Scientist: The surface this antibody Fv covers is a loop bearing an exposed proline and tryptophan, a neighbouring helix of hydrophobic and charged residues, and the edge of a strand. It belongs to a polymerase nucleotidyl transferase domain-containing protein from Cyanophyceae.

Target: MNINQLIQEKREEIIMIAAKHGASNLRIFGSVARGEADENSDLDLLIDYDSKKRSPWFPLRLIRELETLLGCKVDIVTEQGLKDRIKERVLQEAMRL

Starting binder: VH: QVHLEESGGGLVKPGGSLRLSCVASGFTFDDYYMSWIRQAPGKGLEWLSYISSDSGEKSNADSMKGRFTISRDNARSSLYLQVHSLRVEDTAVYYCARGGGPEDSLALVFYHWGQGTLVTVSS VL: QSALTQPPSASGTPGQRVTISCSGSSSNSDMRYVHWYQQLPGTAPKLLIYSNNNRPSGVPDRFSGSRSGTSASLAISGLRSEDEADYYCAAADIDHEIAVFGTGTKVTVL

In silico complex, binder last:
């Protein structure tokens, strides 16, 4: 099953898992958003999260649950966490989940 | 420049108590997780405890078993470790470390360290 | 409390490449992000690599990190006498809610 099809099938579960960990406004970027993904591609997610409520285990627990659900590597960032060098590109290519 | 300065170490007998302090400067202390890490003479690094930026979350390693209490005073840019019921195996250099802040994805990466303060527990 | 496993020592001559492994167990299952610290003799540790392969400002590009599965590696290319130090990997153990350091590797420059 390709990653785009899997994400669509699991969309509600992804959103529910993210909400459980306090994450919202999930957006896909990187190779999946660009249509360049293959079976070895990571899922790159841009999220909103209240940094004042951050658990020390965030986003590690969220990543683990999503990787278990999806069977692929998952990376998670916030806008504040984006490096300046890539921030404009990421925000332009990001696609609402 | 980020600076962390530990104090409060010294020689103490088993069963004794100390209050370790760490004064921070060069950054917005209120925005960052802080940790204590220790190193026994000739041994490796052992993480002890963290405290979140607003003190709402804190945790200790099992080796602490309620003997150590982490706290912070954001108005004074200071981190503390209250240590009780000290044992000979608690002999170590105790380091203050700055963890993640708003720009970081992970809270428990130790970007800056103090010089450490030596605690010696001996009868 | 479990430590991440590192070889106790590694050595090389000036200009050589030295690698240091870091292995987790299932109890340290969250080896997704591995960090490396350098401790020069008589000094506090210094962050060398964070989140597998990122160098903080001021760390030379001859230091690099990688990760595969439950294993991570630090590489030092172009070894210099000033690289003689102890090196520690680190990761989170999210099940036990602790940060975990490796056992440490002493690098000797011959």
């Amino acid at each position: 099953m390709n990653i785009n099809q899997l994400i669509q099938e699991k969309r509600e579960e992804i959103i529910m898992i993210a909400a459980k960990h306090g994450a919202s406004n999930l957006r896909i970027f990187g190779s999946v958003a660009r249509g360049e993904a293959d079976e070895n591609s990571d899922l790159d997610l841009l999220i909103d999260y209240d940094s004042k409520k951050r658990s020390p285990w965030f986003p590690l627990r969220l990543i683990r649950e999503l990787e278990t659900l999806l069977g692929c590597k998952v990376d998670i960032v916030t806008e504040q966490g984006l490096k300046d060098r890539i921030k404009e590109r990421v925000l332009q290519e990001a696609m609402r989940l | 420049q980020v600076h962390l300065e530990e104090s409060g170490g010294g020689l103490v007998k088993p069963g004794g108590s100390l209050r370790l302090s760490c004064v921070a400067s060069g950054f917005t202390f209120d925005d960052y997780y802080m940790s204590w890490i220790r190193q026994a003479p000739g041994k490796g690094l052992e993480w002890l405890s963290y405290i979140s930026s607003d003190s709402g979350e804190k945790s200790n390693a099992d080796s602490m078993k309620g003997r150590f209490t982490i706290s912070r005073d954001n108005a004074r840019s200071s981190l503390y470790l209250q240590v009780h019921s000290l044992r000979v195996e608690d002999t170590a250099v105790y380091y203050c470390a700055r963890g993640g802040g708003p720009e970081d994805s992970l809270a428990l990466v130790f970007y800056h360290w103090g010089q450490g303060t030596l605690v010696t527990v001996s009868s | 409390q479990s430590a991440l496993t590192q070889p106790p020592s590694a050595s090389g001559t000036p200009g050589q490449r030295v690698t240091i492994s870091c292995s987790g167990s299932s109890s340290n299952s969250d080896m997704r992000y591995v960090h490396w610290y350098q401790q020069l003799p008589g000094t506090a540790p210094k962050l060398l690599i964070y989140s597998n392969n990122n160098r903080p400002s001021g760390v030379p590009d001859r230091f690099s990190g990688s990760r595969s599965g439950t294993s991570a590696s630090l590489a030092i290319s172009g070894l210099r006498s000033e690289d003689e130090a102890d090196y520690y990997c680190a990761a989170a153990d999210i099940d036990h809610e602790i940060a975990v350091f490796g056992t440490g590797t002493k690098v000797t420059v011959l």

Colleague: Every structure and binding outcome we discuss is computed, not measured. Numbering is sequential along each chain rather than by an antibody scheme. Each design is built on the best so far, the incumbent, and compared with it.

Scientist: Should the design with heavy-chain Y33W, D54E and G100R bind worse than the starting binder?

Colleague: No, it is predicted to bind about the same, so the start remains the incumbent. Tryptophan still rests on target P56 but lacks the tyrosine's hydrogen bond to the R54 backbone. The other new side chains make little contact. Gains elsewhere, including a salt bridge to target D75, may offset the losses around R54.

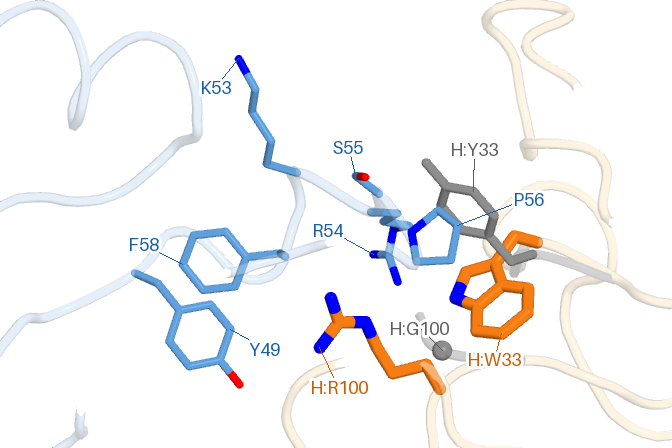
Heavy-chain Y33W and G100R near target R54 and P56, the old binder overlaid on the new pose, with old side chains gray, new ones orange and target residues blue. Here and below, any dashes link polar atoms that lie close in one sampled model; the text goes by what most predictions agree on, which may be fewer bonds.

Scientist: Would one anticipate weaker binding from heavy-chain L108F with light-chain D95S?

Colleague: Yes, weaker binding is predicted. Phenylalanine keeps the leucine's contacts with target P56 and W57, but serine gives up the salt bridge to R64. That loss may contribute, though the two substitutions are not separated.

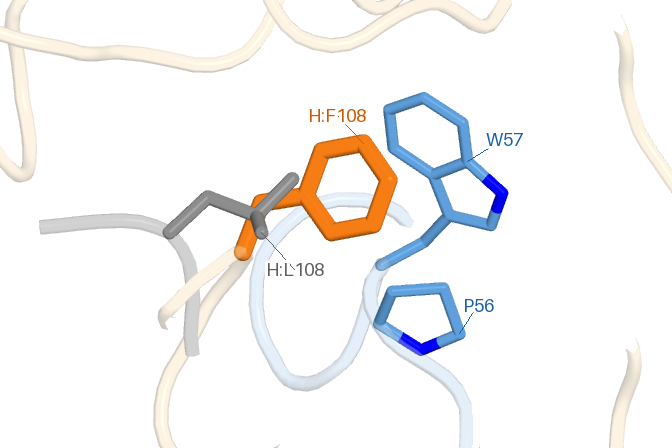
Heavy-chain L108F beside target P56 and W57.

Scientist: I need a binder at least as good as the incumbent. Do heavy-chain E57R and P102Y clear that bar?

Colleague: No, predicted binding falls far short. Both positions previously only grazed the target, and now lie against its S55 and S51, respectively. Those contacts do not explain the drop.

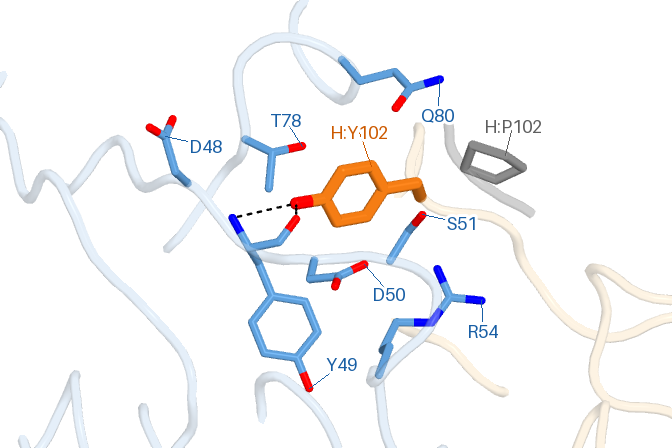
Heavy-chain P102Y near target S51, R54 and Q80.

Scientist: Should heavy-chain P102L with A107L bind worse than the incumbent?

Colleague: No, the prediction is about the same, and neither is kept. Heavy-chain L107 extends the alanine's contact with target P56 to R54 and S55, while L102 in the same binder loop stays peripheral. Heavy-chain Y33 loses its hydrogen bond, perhaps cancelling the added packing.

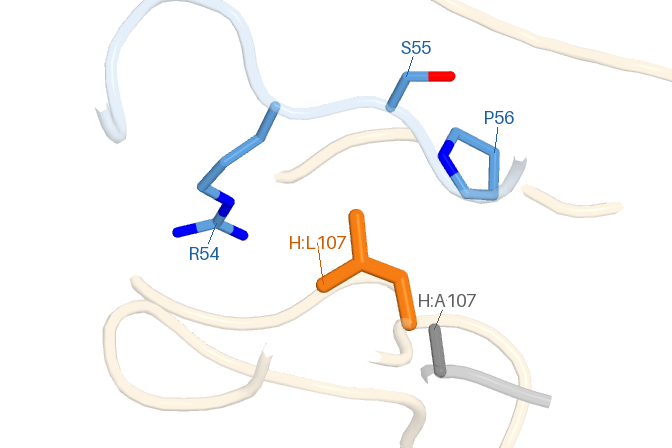
Heavy-chain A107L beside target R54, S55 and P56.

Scientist: Would you expect light-chain D93Y with I98G to bind less well?

Colleague: Yes, weaker binding is expected. Both positions merely brush target W57, before and after. Light-chain I94 loses its backbone hydrogen bond to target R61, so the substitutions may unsettle CDR-L3.

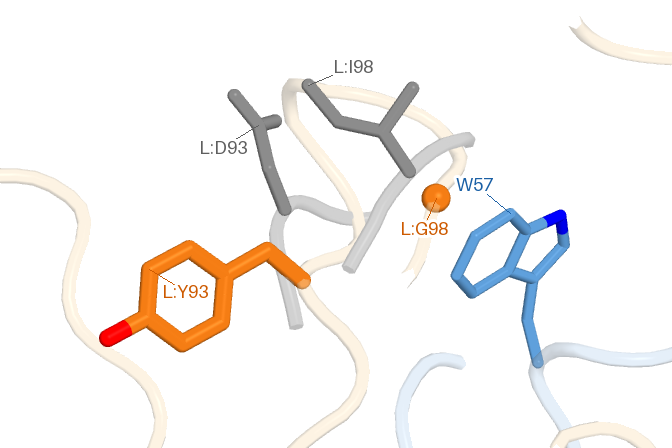
Light-chain I98G and D93Y near target W57.

Scientist: Does heavy-chain G56S with light-chain A92T and E97D at least match the incumbent?

Colleague: Yes, it surpasses it in predicted binding, and all three carry forward. Threonine keeps the alanine's contact with target W57 and also reaches L60. The shorter aspartate retains the salt bridge to target R61, while the serine makes no lasting contact. A closer fit around W57 is plausible, but the pose also shifts, and no single substitution can take the credit.

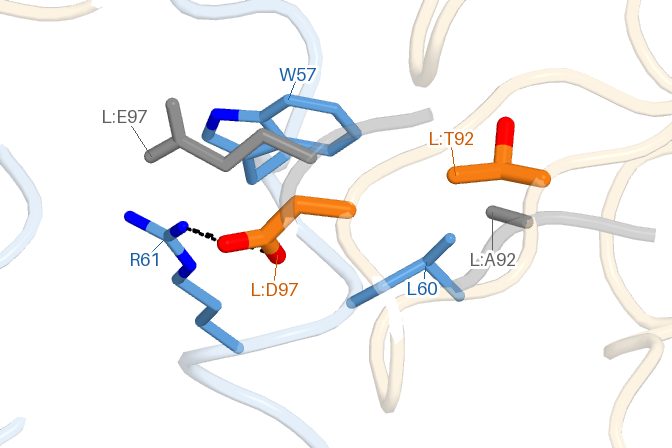
Light-chain E97D and A92T with target W57, L60 and R61.

Scientist: Should heavy-chain D31E, Y50F and S105R bind worse than this new incumbent?

Colleague: No, binding is modelled as about equal, so the incumbent stays. Phenylalanine covers target P56 and W57 as tyrosine did, and the glutamate makes no steady contact. Where serine grazed target Y49, arginine meets P59 and pairs with D75. The pose shifts and heavy-chain E57 loses its salt bridge to target R61, possibly balancing the gains.

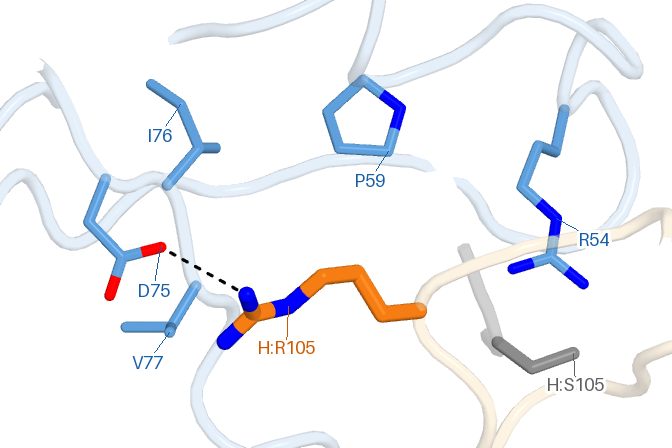
Heavy-chain S105R near target R54, P59 and D75.

Scientist: Would one anticipate weaker binding with heavy-chain Y32R and Y50W?

Colleague: Yes, far weaker binding is predicted. Arginine loses the tyrosine's contact with target R54. Tryptophan hardly reaches P56, where its predecessor covered both P56 and W57. The pose shifts, perhaps because the larger ring fits poorly.

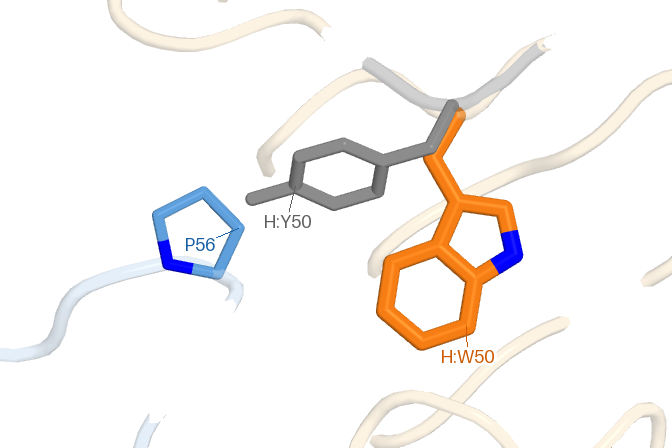
Heavy-chain Y50W near target P56, with the old binder overlaid on the new pose.

Scientist: Do heavy-chain S59P and D104S clear the incumbent's bar?

Colleague: No, computed binding falls short. The new serine touches target Q80, whereas aspartate lay against Y49, and salt bridges to R61 and D75 disappear elsewhere. Proline only skims target W57, as the old residue did, but may constrain the binder's backbone.

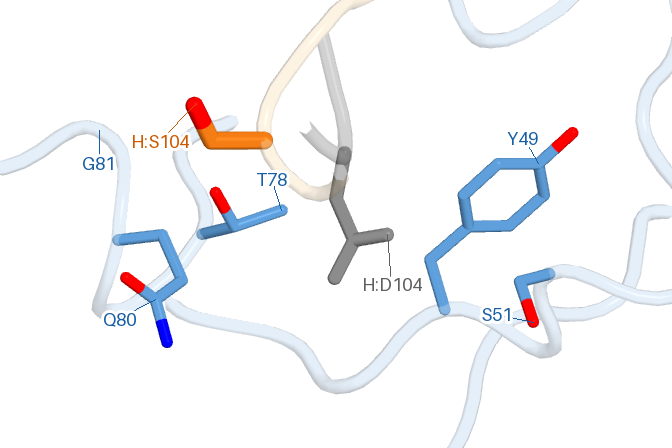
Heavy-chain D104S near target Y49 and Q80.

Scientist: Should heavy-chain E103R with light-chain Y33F bind worse?

Colleague: Yes, far worse in the prediction. Without the hydroxyl, the light-chain ring loses its hydrogen bond to the target's I76 backbone. It also leaves I63, though it stays on P59 and L60. The heavy-chain position hardly touches target Q80 either way, so I suspect the hydroxyl, although the charge reversal could also matter.

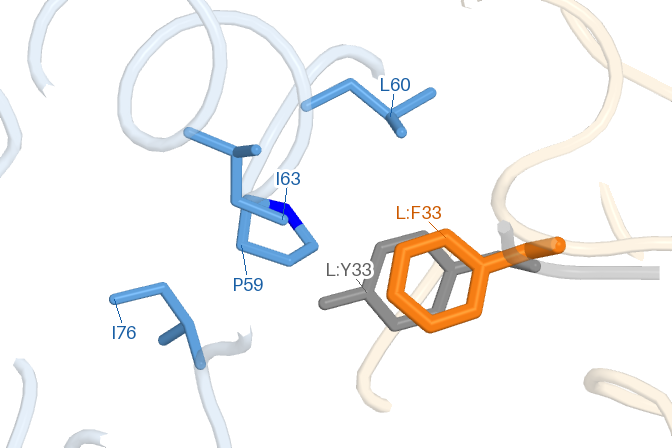
Light-chain Y33F with target P59, L60, I63 and I76.

Scientist: Would you anticipate heavy-chain S105F with light-chain R32K binding less well?

Colleague: No, better binding is predicted, and both join the incumbent. Serine scarcely reached target Y49, but phenylalanine nestles among Y49, F58, P59 and T78, with a backbone hydrogen bond to Y49. Lysine keeps the arginine's salt bridges to target E67 and D75 without its close approach to the positive K73. Both hydrophobic burial and reduced repulsion could help.

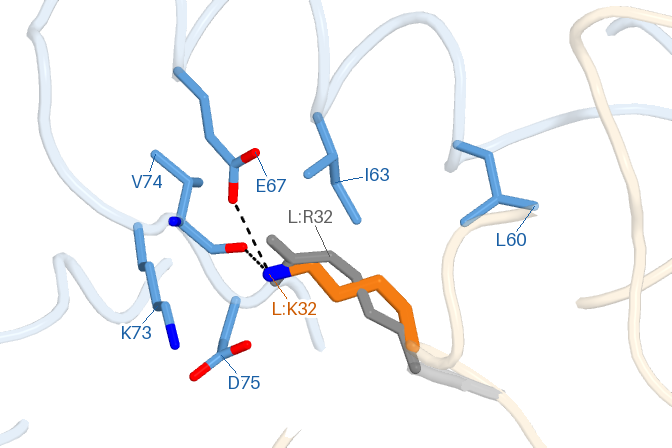
Light-chain R32K near target E67, K73 and D75.

Scientist: Is heavy-chain D104N with light-chain D30N and K32H at least as good as that?

Colleague: No, its predicted binding falls short. Histidine, shorter than lysine and mostly neutral, loses the salt bridges to target E67 and D75 and the hydrogen bond to the V74 backbone. Heavy-chain N104 loses backbone hydrogen bonds to target Y49 and R54, while light-chain N30 adds little. Either set of losses could be responsible.

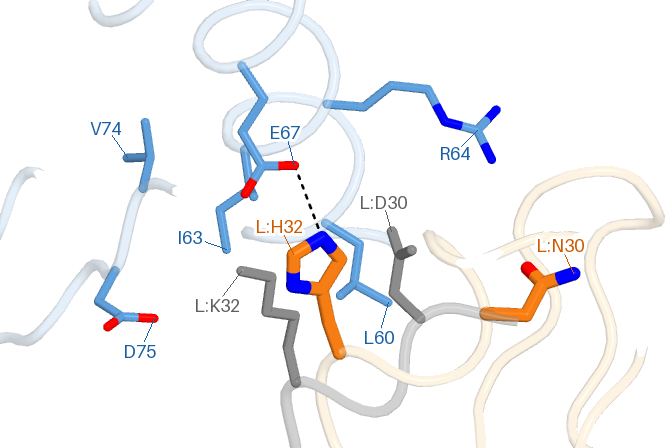
Light-chain K32H and D30N near target R64, E67 and D75.

Scientist: Should heavy-chain Y50Q with light-chain D95Y and D97T bind worse than the incumbent?

Colleague: Yes, it is predicted to be far worse. No reliable pose emerges, so the new contacts are unknown. The substitutions remove a ring that covered target P56 and W57 and the acids that paired with R64 and R61, which may be too much to lose together.

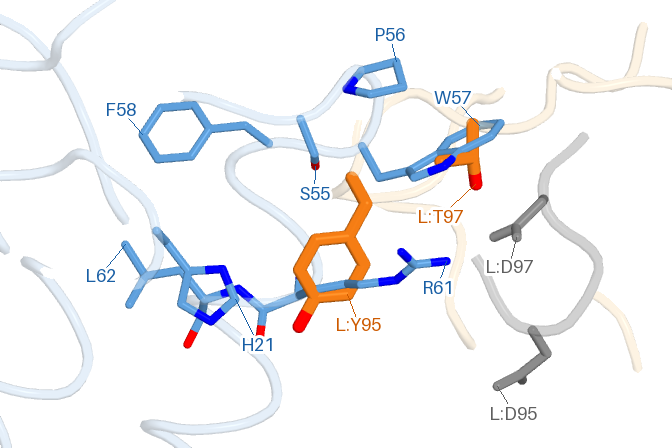
Light-chain D95Y and D97T near target W57 and R61, with the variant overlaid on the earlier design's pose.

Scientist: Would one expect weaker binding from heavy-chain Y33L with light-chain D95Y?

Colleague: No, comparable binding is expected, and the incumbent stays. Leucine takes over the ring's contact with target P56. The new tyrosine loses the salt bridge to target R64, but light-chain D30 forms one instead. This suggests that D95Y alone does not account for the previous result.

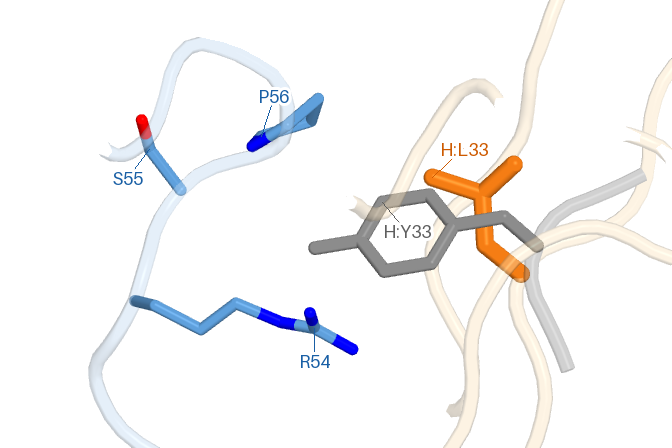
Heavy-chain Y33L beside target R54, S55 and P56.

Scientist: Does heavy-chain A107L with light-chain S29D meet the incumbent's standard?

Colleague: Yes, its predicted binding is better, and both are kept. Leucine again spreads from target P56 to R54 and S55. The aspartate, like the serine, has no stable contact, but light-chain R67 gains a salt bridge to target D75. A107L was in an earlier tie, so the benefit may depend on its partner or on the changed background.

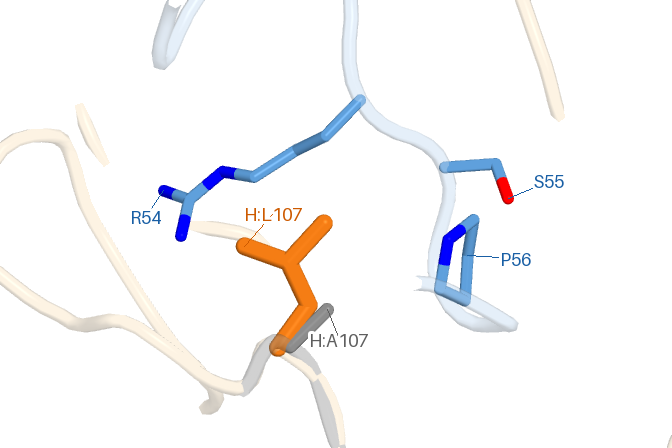
Heavy-chain A107L with target R54, S55 and P56.

Scientist: Should heavy-chain F105Y with light-chain N28Q bind worse?

Colleague: Yes, modelled binding is worse. Tyrosine keeps all the phenylalanine's contacts and glutamine adds a hydrogen bond to target K73, so the contacts offer no explanation. A cost for burying the hydroxyl is one possibility.

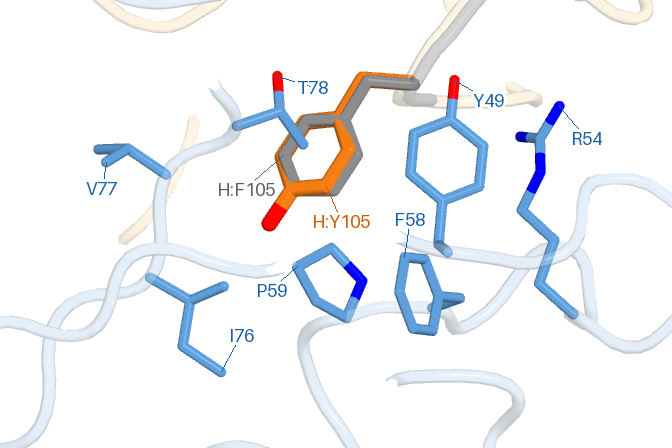
Heavy-chain F105Y among target Y49, F58, P59 and T78.

Scientist: Would one anticipate weaker binding from heavy-chain F105P and L106Q with light-chain I98V?

Colleague: Yes, much weaker binding is predicted. Proline gives up the phenylalanine's packing against target Y49, F58, P59 and T78. Glutamine settles against P59, which leucine only grazed, and valine remains marginal at W57. The missing ring is a likely cause, though light-chain R67 also loses its salt bridge.

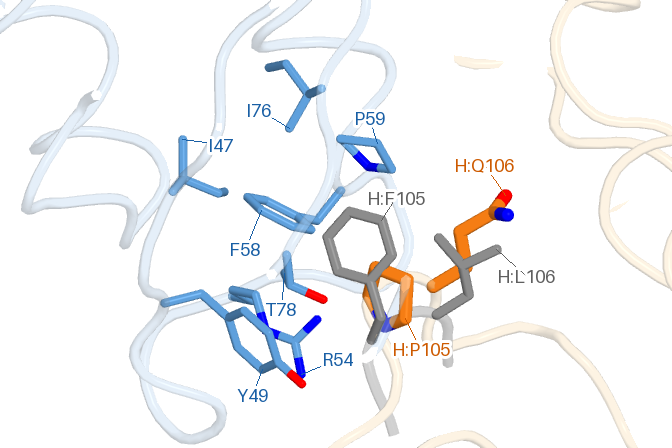
Heavy-chain F105P and L106Q near target Y49, F58, P59 and T78.

Scientist: Which design comes out best overall?

Colleague: The one carrying heavy-chain G56S, S105F and A107L with light-chain S29D, R32K, A92T and E97D. It is predicted to bind far better than the start, with a confidently modelled interface.

Its sequence is: VH: QVHLEESGGGLVKPGGSLRLSCVASGFTFDDYYMSWIRQAPGKGLEWLSYISSDSSEKSNADSMKGRFTISRDNARSSLYLQVHSLRVEDTAVYYCARGGGPEDFLLLVFYHWGQGTLVTVSS VL: QSALTQPPSASGTPGQRVTISCSGSSSNDDMKYVHWYQQLPGTAPKLLIYSNNNRPSGVPDRFSGSRSGTSASLAISGLRSEDEADYYCAATDIDHDIAVFGTGTKVTVL

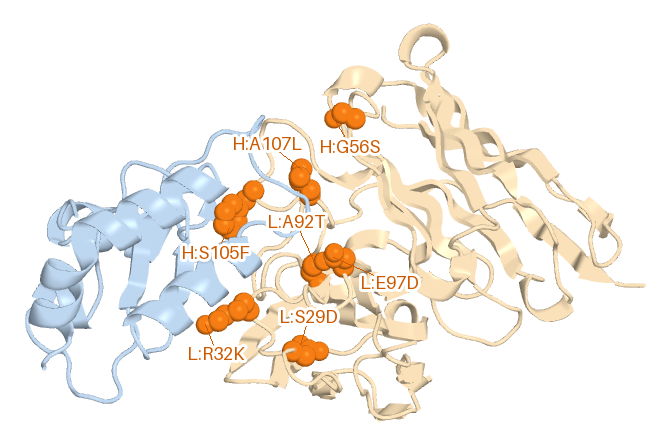
The final complex, with the target pale blue, the binder pale orange and side chains that differ from the start as orange spheres.

Scientist: What does this target want from a binder?

Colleague: The substitutions came in groups, so individual preferences are inferences. The predictions favor hydrophobic cover from the heavy chain: phenylalanine at 105 against target Y49, F58, P59 and T78, leucines at 107 and 108 around target P56, and tyrosine or phenylalanine at 50 over P56 and W57. Heavy-chain position 33 accepts tyrosine, tryptophan or leucine.

On the light chain, they favor Y33 bonding to the target's I76 backbone, K32 between target E67 and D75, and T92 and I94 against target W57 and L60. Light-chain acids at 97 and 95 face target R61 and R64, though a nearby acid may stand in for the latter.

They argue against tryptophan or glutamine at heavy-chain 50, proline or tyrosine at heavy-chain 105, replacing heavy-chain D104, and removing the charge of light-chain K32 or the hydroxyl of light-chain Y33.